A lysine in a β-strand lies at the centre of the site studied here, on a DUF2141 domain-containing protein from Gammaproteobacteria. The starting design was a 65-residue minibinder. All structures were predictions, and whether a replacement strengthened, weakened or maintained binding was decided by computation rather than measurement.

Target sequence: MNLKFSLLTGNVLALSLLSTGVFSQNIKVNLTEVLSEKGQLMVAVYNKQDHWLSDKPTEIFAQKIISLEGQITNKTLQFTLELPEGEYALYLFQDKDNNGELKSNWIGIPKEPVGTSNNAKGTMGPPKYKDASFQVAAEDIVQNITLANMD

Starting binder sequence: EEEIYVQVILYSEKDNSIMIYRPTFKSDDDDDDVDVLLERALRFVLKIARTVKFRVYLVYIFIFQ

Predicted structure:
Amino acid sequence: MNLKFSLLTGNVLALSLLSTGVFSQNIKVNLTEVLSEKGQLMVAVYNKQDHWLSDKPTEIFAQKIISLEGQITNKTLQFTLELPEGEYALYLFQDKDNNGELKSNWIGIPKEPVGTSNNAKGTMGPPKYKDASFQVAAEDIVQNITLANMD
Amino acid sequence: EEEIYVQVILYSEKDNSIMIYRPTFKSDDDDDDVDVLLERALRFVLKIARTVKFRVYLVYIFIFQ
Repeated sequence: MNLKFSLLTGNVLALSLLSTGVFSQNIKVNLTEVLSEKGQLMVAVYNKQDHWLSDKPTEIFAQKIISLEGQITNKTLQFTLELPEGEYALYLFQDKDNNGELKSNWIGIPKEPVGTSNNAKGTMGPPKYKDASFQVAAEDIVQNITLANMD
Repeated sequence: EEEIYVQVILYSEKDNSIMIYRPTFKSDDDDDDVDVLLERALRFVLKIARTVKFRVYLVYIFIFQ
């Protein structure tokens, strides 16, 4: 395992360490109704209700960006997330124009396909954090998510 | 109160994907100093590095007071 650290301005500490003995946590996501290979899949991982659906980088616990070209089989994409134990909720969207950012205005009337963990739905707006949340523990987890295409 | 923000950026050559982690570490109360928070941050980085079994390309650790 190779760790590379870069020293940046401010109070930055760069370390290179090798160690053993840790958890391995896997979340398998089966994403369906992926109707186009255009762009990238942007996956946002939230771990606090107060941060749910925020576009501020400090309020998003983790992100995954997956190139979609050549990755879709039978309108399905499978991928994994590796998260430490805890509570999380996922919001994902297909970024067809490759601008690479989660936008704060995707709640409610998105122009791009979106999905949420637990396949959570909103009644008259975005899904609630409590409906999307799930626990990561010692067992591997499967999330089956259907993209909502807005055509 | 002390806060440490960590950013870990991983690149997977296998599927050409990028994973970014941004945990925040805050002192619980009176007795946690920067060294304790830094130890927690480092343990997180090592835990993630083993979990993903990918090359770690870049790690940034930001300390704010």

Initially, the binder's second strand paired with that target strand, with Ile18, Ile20 and the adjoining Arg22 making backbone hydrogen bonds to target Ile65, Gln63 and Phe61, respectively. Binder Met19 rested against the central lysine, Lys64, while the binder's helix met target Phe23, Phe61 and Pro84. Each trial made several replacements in the working design, the best binder up to that point, so outcomes belonged to whole sets.

With Ser12Asp, Leu46Asp and Thr51Asn, computed binding went up. Asp12, in the binder's first strand, formed a new salt bridge with target Lys64, although it also approached the like-charged Glu82. Asp46 on the helix hydrogen-bonded to the backbone of target Ser19, while Asn51 in the following loop made weaker contact than the threonine had. The pose shifted, and the new polar bonds plausibly supplied the gain. This became the working design.

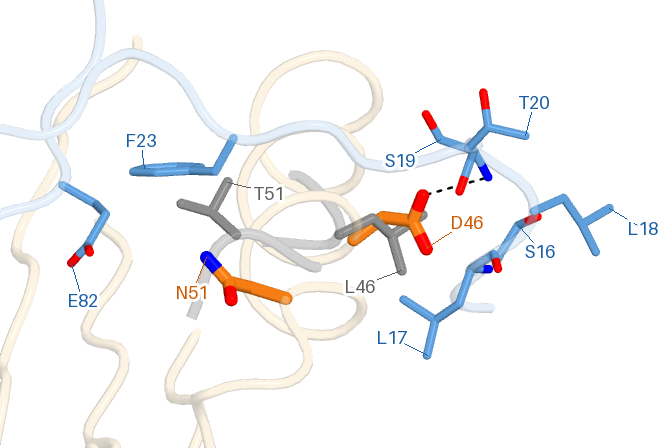
Thr51Asn and Leu46Asp near target Ser19, Phe23 and Glu82, with old side chains in gray, new ones in orange and target residues in blue. In every panel, a dashed line is a polar contact in that particular model; some don't hold up in repeat predictions, and the text doesn't count them.

Ser17Ala, Ile18Thr and Arg43Ala were predicted to be helpful and were kept. In the pairing strand, Ala17 lay against target Lys64 and Ile66 as serine had, and Thr18 preserved the backbone bond to Ile65. Helix position 43 stayed out of contact. Binder Asp12 now also packed against Lys64, but the largely unchanged contacts offered little explanation.

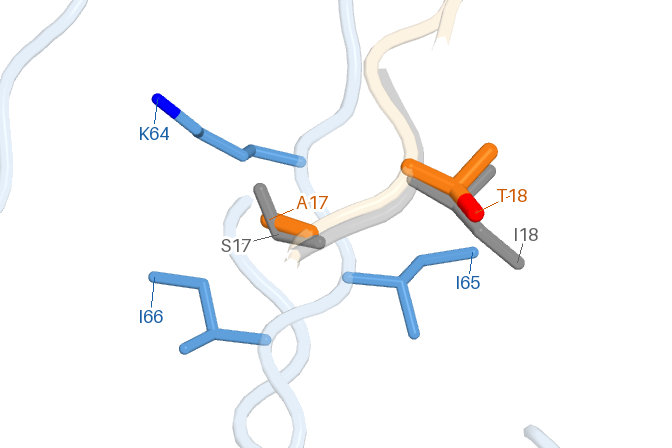
Ser17Ala and Ile18Thr beside target Lys64, Ile65 and Ile66.

Predicted binding was much weaker after Lys53Leu, Tyr60His and Ile61Leu. The loop lysine had formed a salt bridge with target Glu82 and a hydrogen bond with Thr80, neither of which leucine could supply. Positions 60 and 61, in the fourth strand, only grazed the target's N-terminal segment. The pose moved, and the loss could not be assigned to one replacement.

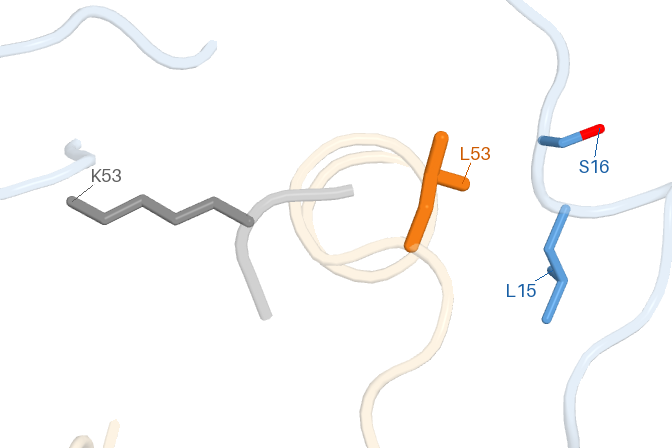
Lys53Leu with target Leu15 and Ser16.

Asp46Leu and Tyr57Glu were predicted to impair binding severely, and the complex could no longer be modelled reliably. Neither Asp46 on the helix nor Tyr57 in the fourth strand had a persistent target contact in the working design. Since Leu46 had been present at the start, an effect of Glu57 on the binder's fold was one possibility.

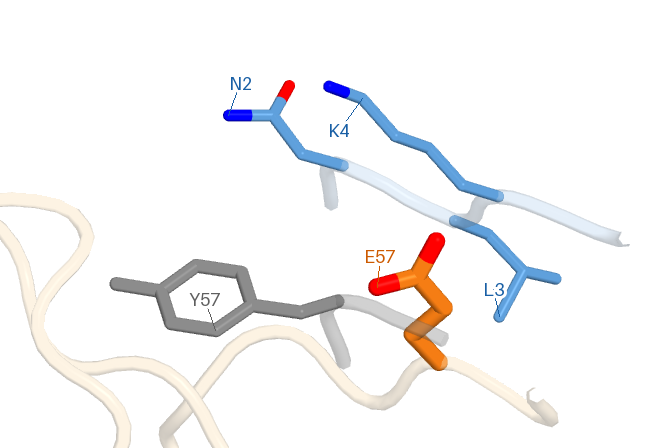
Tyr57Glu overlaid on the earlier pose, near target Asn2, Leu3 and Lys4.

The variant carrying Tyr5Arg, Asn16Lys and Leu58Ser was superior by the score and was adopted. Lys16 retained the backbone pairing with target Ser67 and added packing against Gln71, which its longer side chain may have allowed. Arg5 in the first strand largely left target Thr58, and Ser58 in the fourth made no contact. In the shifted pose, binder Phe44 settled against target Pro84 and binder Ile63 against Leu7.

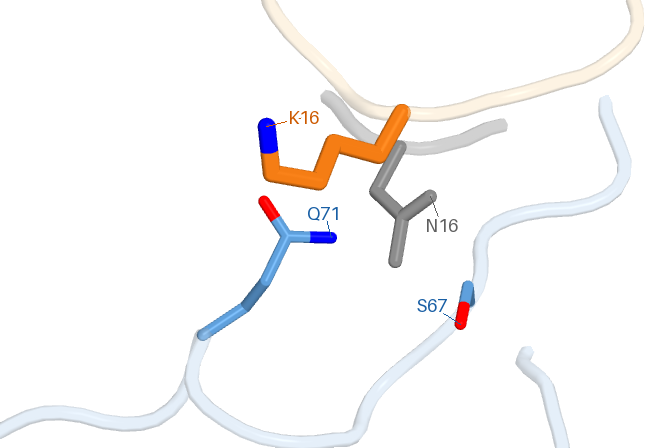
Asn16Lys beside target Ser67 and Gln71.

Asp15Tyr, Lys16Glu and Arg50Pro sent computed binding sharply down. Loop residue Asp15 had formed a salt bridge with target Lys64 and a hydrogen bond to the Thr80 backbone, and tyrosine gave up both while packing on Gln78, Phe79 and Thr80. Glu16 lost the contact with target Gln71. Pro50, which lacks a backbone NH, no longer made the helix's backbone bonds to target Gly21 and Val22. New nonpolar contacts in the altered pose apparently did not compensate.

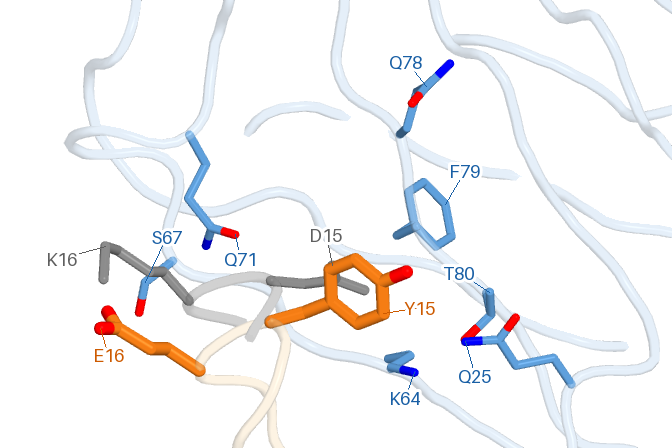
Asp15Tyr and Lys16Glu among target Lys64, Ser67, Gln71, Gln78, Phe79 and Thr80.

Asp15Trp, Lys47Phe and Ile48Asp were predicted to be very harmful. Tryptophan, like tyrosine, lay against target Gln78 and Phe79 but could not pair with the charge of Lys64. Both replaced helix residues lost their contact with target Phe23, an aromatic ring poorly suited to aspartate. Either the loop or the helix could have accounted for the decline.

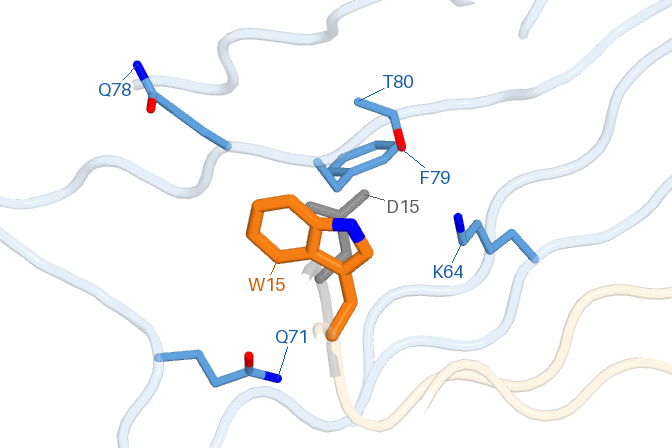
Asp15Trp with target Lys64, Gln71, Gln78, Phe79 and Thr80.

Combining Arg5Trp, Ala17Ile and Arg50Glu gave a design far inferior by the score. Trp5 gained packing on target Thr58, but Ile17 lost alanine's contacts with Lys64 and Ile66, and Glu50 made no lasting contact. The pose shifted and binder Asp12 parted from Lys64. A branched side chain may have been too bulky at position 17.

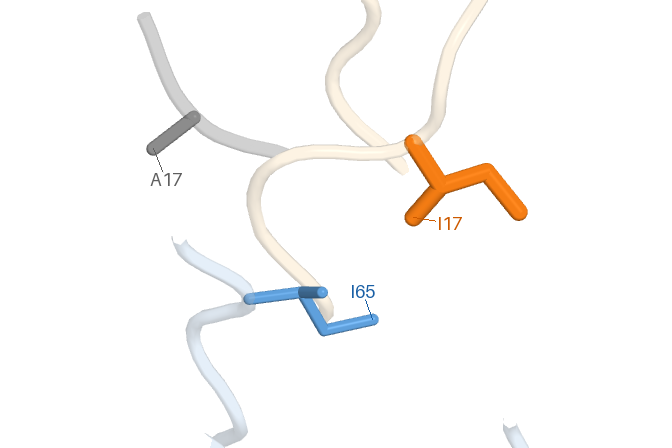
Ala17Ile near target Ile65.

Predicted binding was weaker with Arg5Leu, Phe44Leu and Tyr60Ile. Phe44 had reached from the helix to both Phe61 and Pro84 of the target, whereas the smaller leucine reached only the proline. Positions 5 and 60 had little or no contact before or after, so reduced aromatic packing was the most evident candidate, though binder Ile63 also left target Leu7.

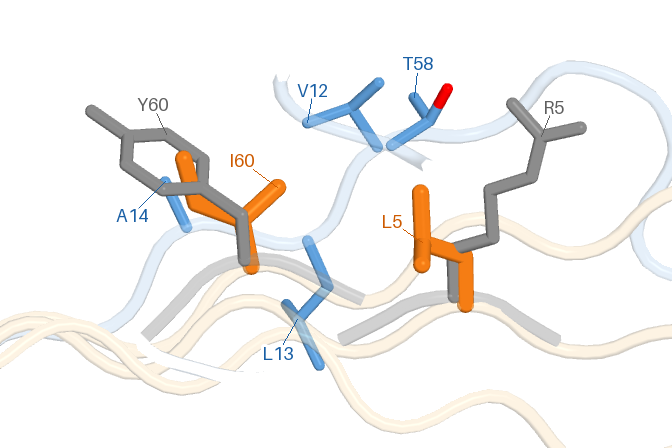
Tyr60Ile and Arg5Leu with target Val12, Leu13, Ala14 and Thr58.

Asp15Glu, Ser58Glu and Gln65Lys were predicted to be harmless but offered no gain, and the working design was retained. Unlike the aromatic residues, Glu15 preserved the salt bridge to target Lys64 and the hydrogen bond to Thr80, suggesting that the carboxylate mattered more than side-chain length. Positions 58 and 65 remained peripheral. The pose shifted and binder Asp12 lost its own bridge to Lys64, with no net penalty.

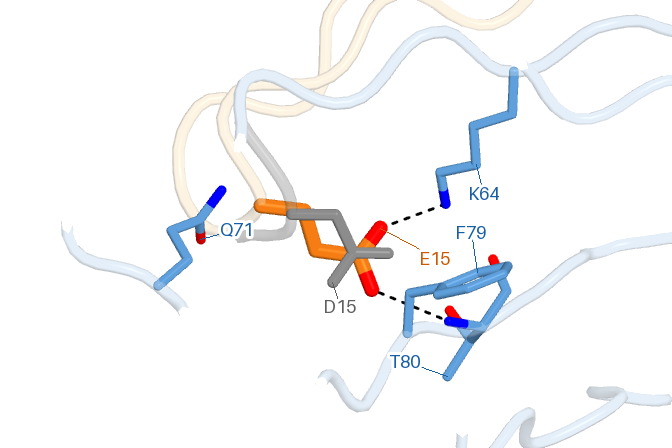
Asp15Glu with target Lys64, Gln71, Phe79 and Thr80.

Computed binding went down steeply with Ile20Met, Tyr21His and Arg22Glu, and no dependable arrangement of the two proteins emerged. The original residues had joined the binder to target Phe61 and Gln63 through the backbone. Tyr21 had also hydrogen-bonded to the target Glu82 backbone, while Arg22 had rested on Pro57 and bonded to Gln63. Altering all three probably disrupted this end of the strand pairing.

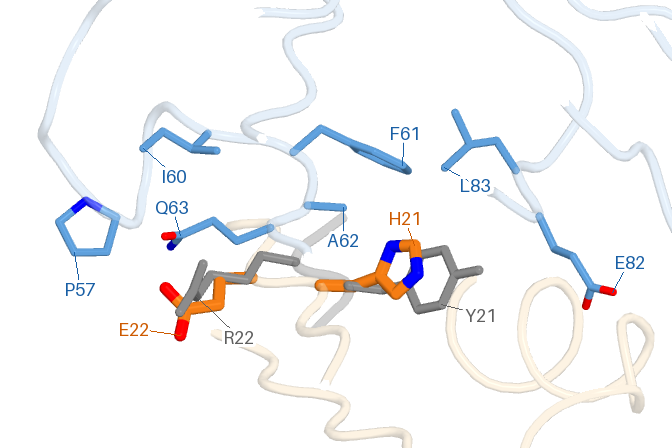
Arg22Glu and Tyr21His near target Pro57, Phe61, Ala62, Gln63 and Glu82.

The pair Phe54Thr and Tyr60Leu, both in the fourth strand, was predicted to impair binding greatly. Phe54 had lain against target Glu82, whereas threonine only brushed Ser19, and Leu60 scarcely met Leu13. Binder Lys16 also lost its backbone bond to target Ser67, and Lys47 left Phe23. Such distant losses suggested that removing the aromatic rings disturbed how the binder presented its interface.

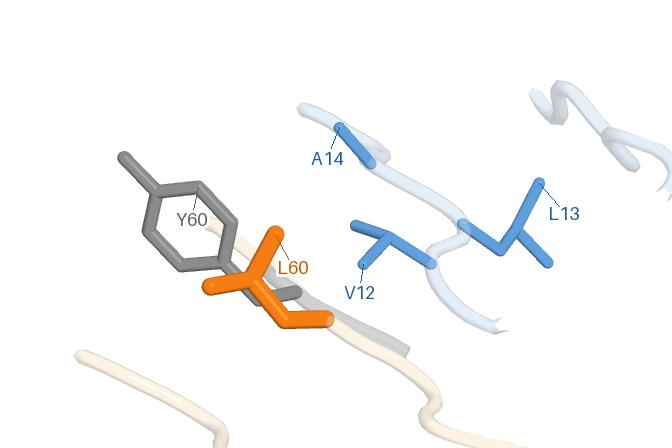
Tyr60Leu near target Val12, Leu13 and Ala14.

For Ile20Leu, Phe44Trp and Arg50Met, predicted binding was far weaker and the binder's placement was uncertain. The set altered the strand residue paired with target Gln63, the helix ring against Phe61 and Pro84, and the helix residue bonded to Gly21 and Val22. Leucine, like methionine, lacks isoleucine's strand-favoring β-branch, but its share of the loss could not be separated.

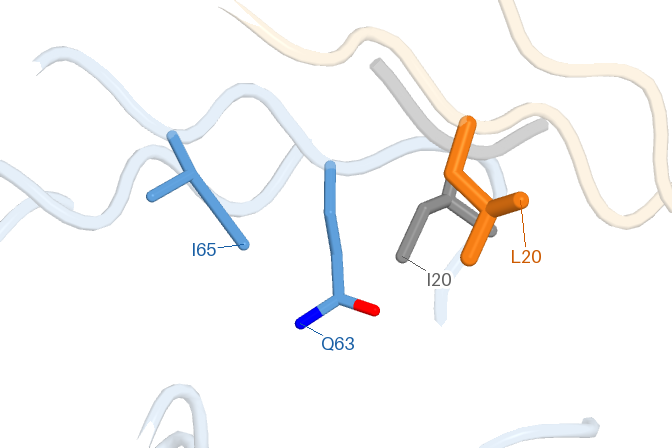
Ile20Leu beside target Gln63 and Ile65.

Ala17Thr, Met19Leu and Tyr21Trp were likewise predicted to be highly harmful, yielding no trustworthy complex. These alternating strand residues had faced target Ile66, Lys64, Leu81 and Ala62. Threonine and tryptophan added bulk to that surface, and tryptophan removed the hydroxyl that probably bonded to the target Glu82 backbone. Crowding was a plausible but unconfirmed cause.

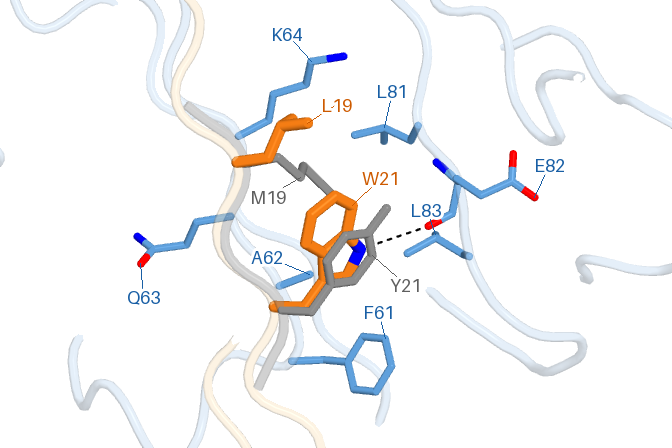
Tyr21Trp and Met19Leu near target Phe61, Ala62, Lys64, Leu81 and Glu82.

Val36Asp and Lys53Asn were predicted to improve binding and were carried forward. Helix position 36 remained clear of the target. Asn53 surrendered the lysine's bonds to target Thr80 and Glu82, but in the shifted pose binder Lys14 bonded to Thr80 and Asn51 to Glu82, and Asp12 moved away from that acid. The Lys53 salt bridge was therefore dispensable, and its loss alone seemed unlikely to explain the earlier result with leucine.

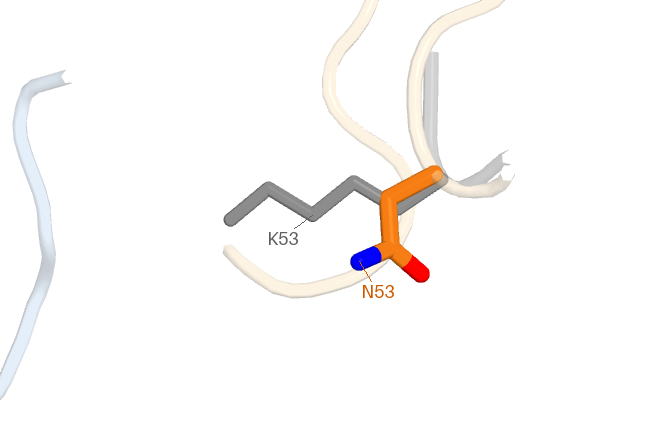
Lys53Asn, with no target residue close enough to be drawn.

The set Tyr21Phe, Phe44Leu and Ile48Leu was inferior by the score. Phe21 packed on target Phe61, Ala62 and Pro84 but, lacking a hydroxyl, lost the bond to the Glu82 backbone. On the helix, Leu44 left target Phe23 and hardly reached Pro84, and Leu48 made no contact. Binder Lys14 also released Thr80. The extra packing at position 21 apparently did not offset these losses.

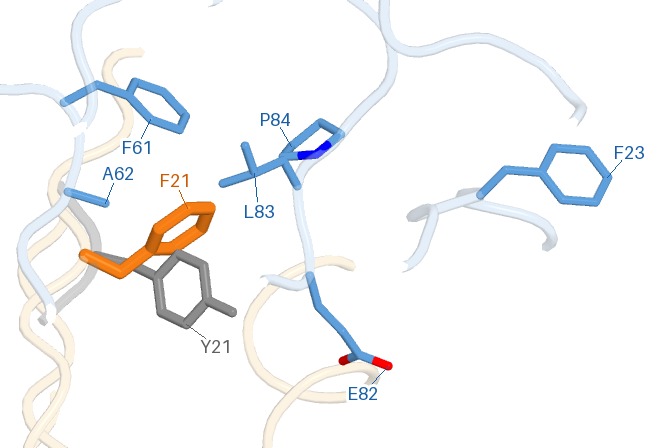
Tyr21Phe among target Phe23, Phe61, Ala62, Glu82 and Pro84.

Predicted binding was stronger with Met19Ile, Thr24Ile and Tyr60Lys, giving a new working design. Ile19 kept the contact with target Lys64 but not Leu81, and binder Tyr21 regained packing on Ala62. Ile24, in the third strand, lightly touched target Thr58, while Lys60 lost the tyrosine's contact with Lys4. The contacts did not clearly explain the gain, although isoleucine's preference for strands may have helped.

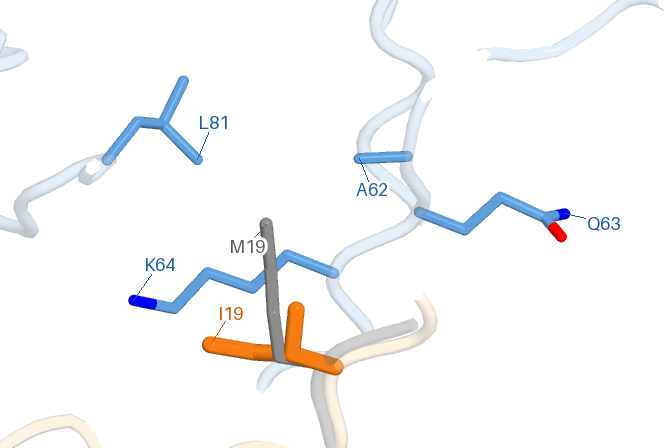
Met19Ile beside target Ala62, Gln63, Lys64 and Leu81.

Arg40Lys and Lys47Met left computed binding essentially unchanged and were not adopted. Both lay on the helix, where position 40 made no contact and position 47 exchanged faint contacts with target Phe23 and Glu82 for faint ones with Glu82 and Pro84. Binder Phe54 returned to Glu82 without evident benefit.

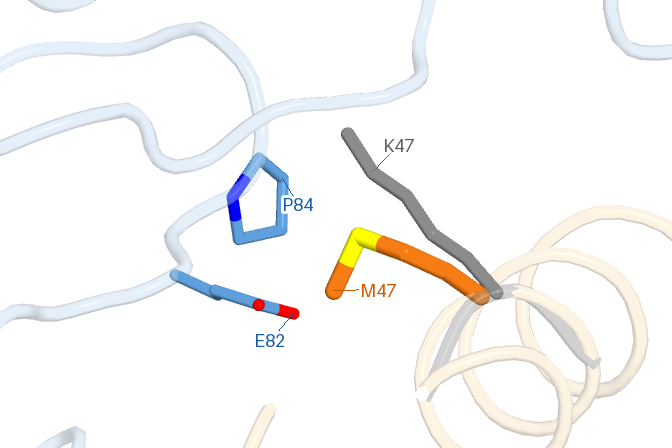
Lys47Met near target Glu82 and Pro84.

The best design overall was the one completed by Met19Ile, Thr24Ile and Tyr60Lys. It was far superior to the start by the score, and its interface was predicted with confidence.

Final binder sequence: EEEIRVQVILYDEKDKATIIYRPIFKSDDDDDDVDDLLERALAFVDKIARNVNFRVYSVKIFIFQ

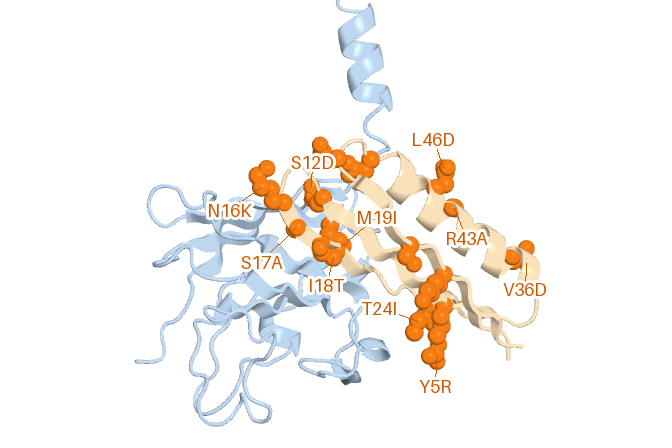
The final complex, with the target in pale blue, the binder in pale orange and side chains differing from the start as orange spheres.

The predictions favored a binder whose residues 16 to 22 paired through the backbone with the target strand from Ser67 to Phe61. Along it they favored Lys16 against target Gln71, a small residue at 17, isoleucine at 19 and 20, Tyr21 bonded to the Glu82 backbone, and Arg22 reaching Pro57 and Gln63. Target Lys64 was best met by carboxylates at binder positions 12 and 15, with either aspartate or glutamate serving at 15. Around this core, the preferred design placed Phe44 on target Pro84 and Arg50 on Phe23, with polar Lys14 and Asn51 bonding to Thr80 and Glu82.

Although no replacement was tested alone, the predictions argued against aromatic residues at 15, branched side chains at 17, and replacing Ile20, Tyr21, Phe44, Arg50 or Phe54. They also gave little support to adding nonpolar contact at the expense of the polar bonds around target Lys64 and Glu82.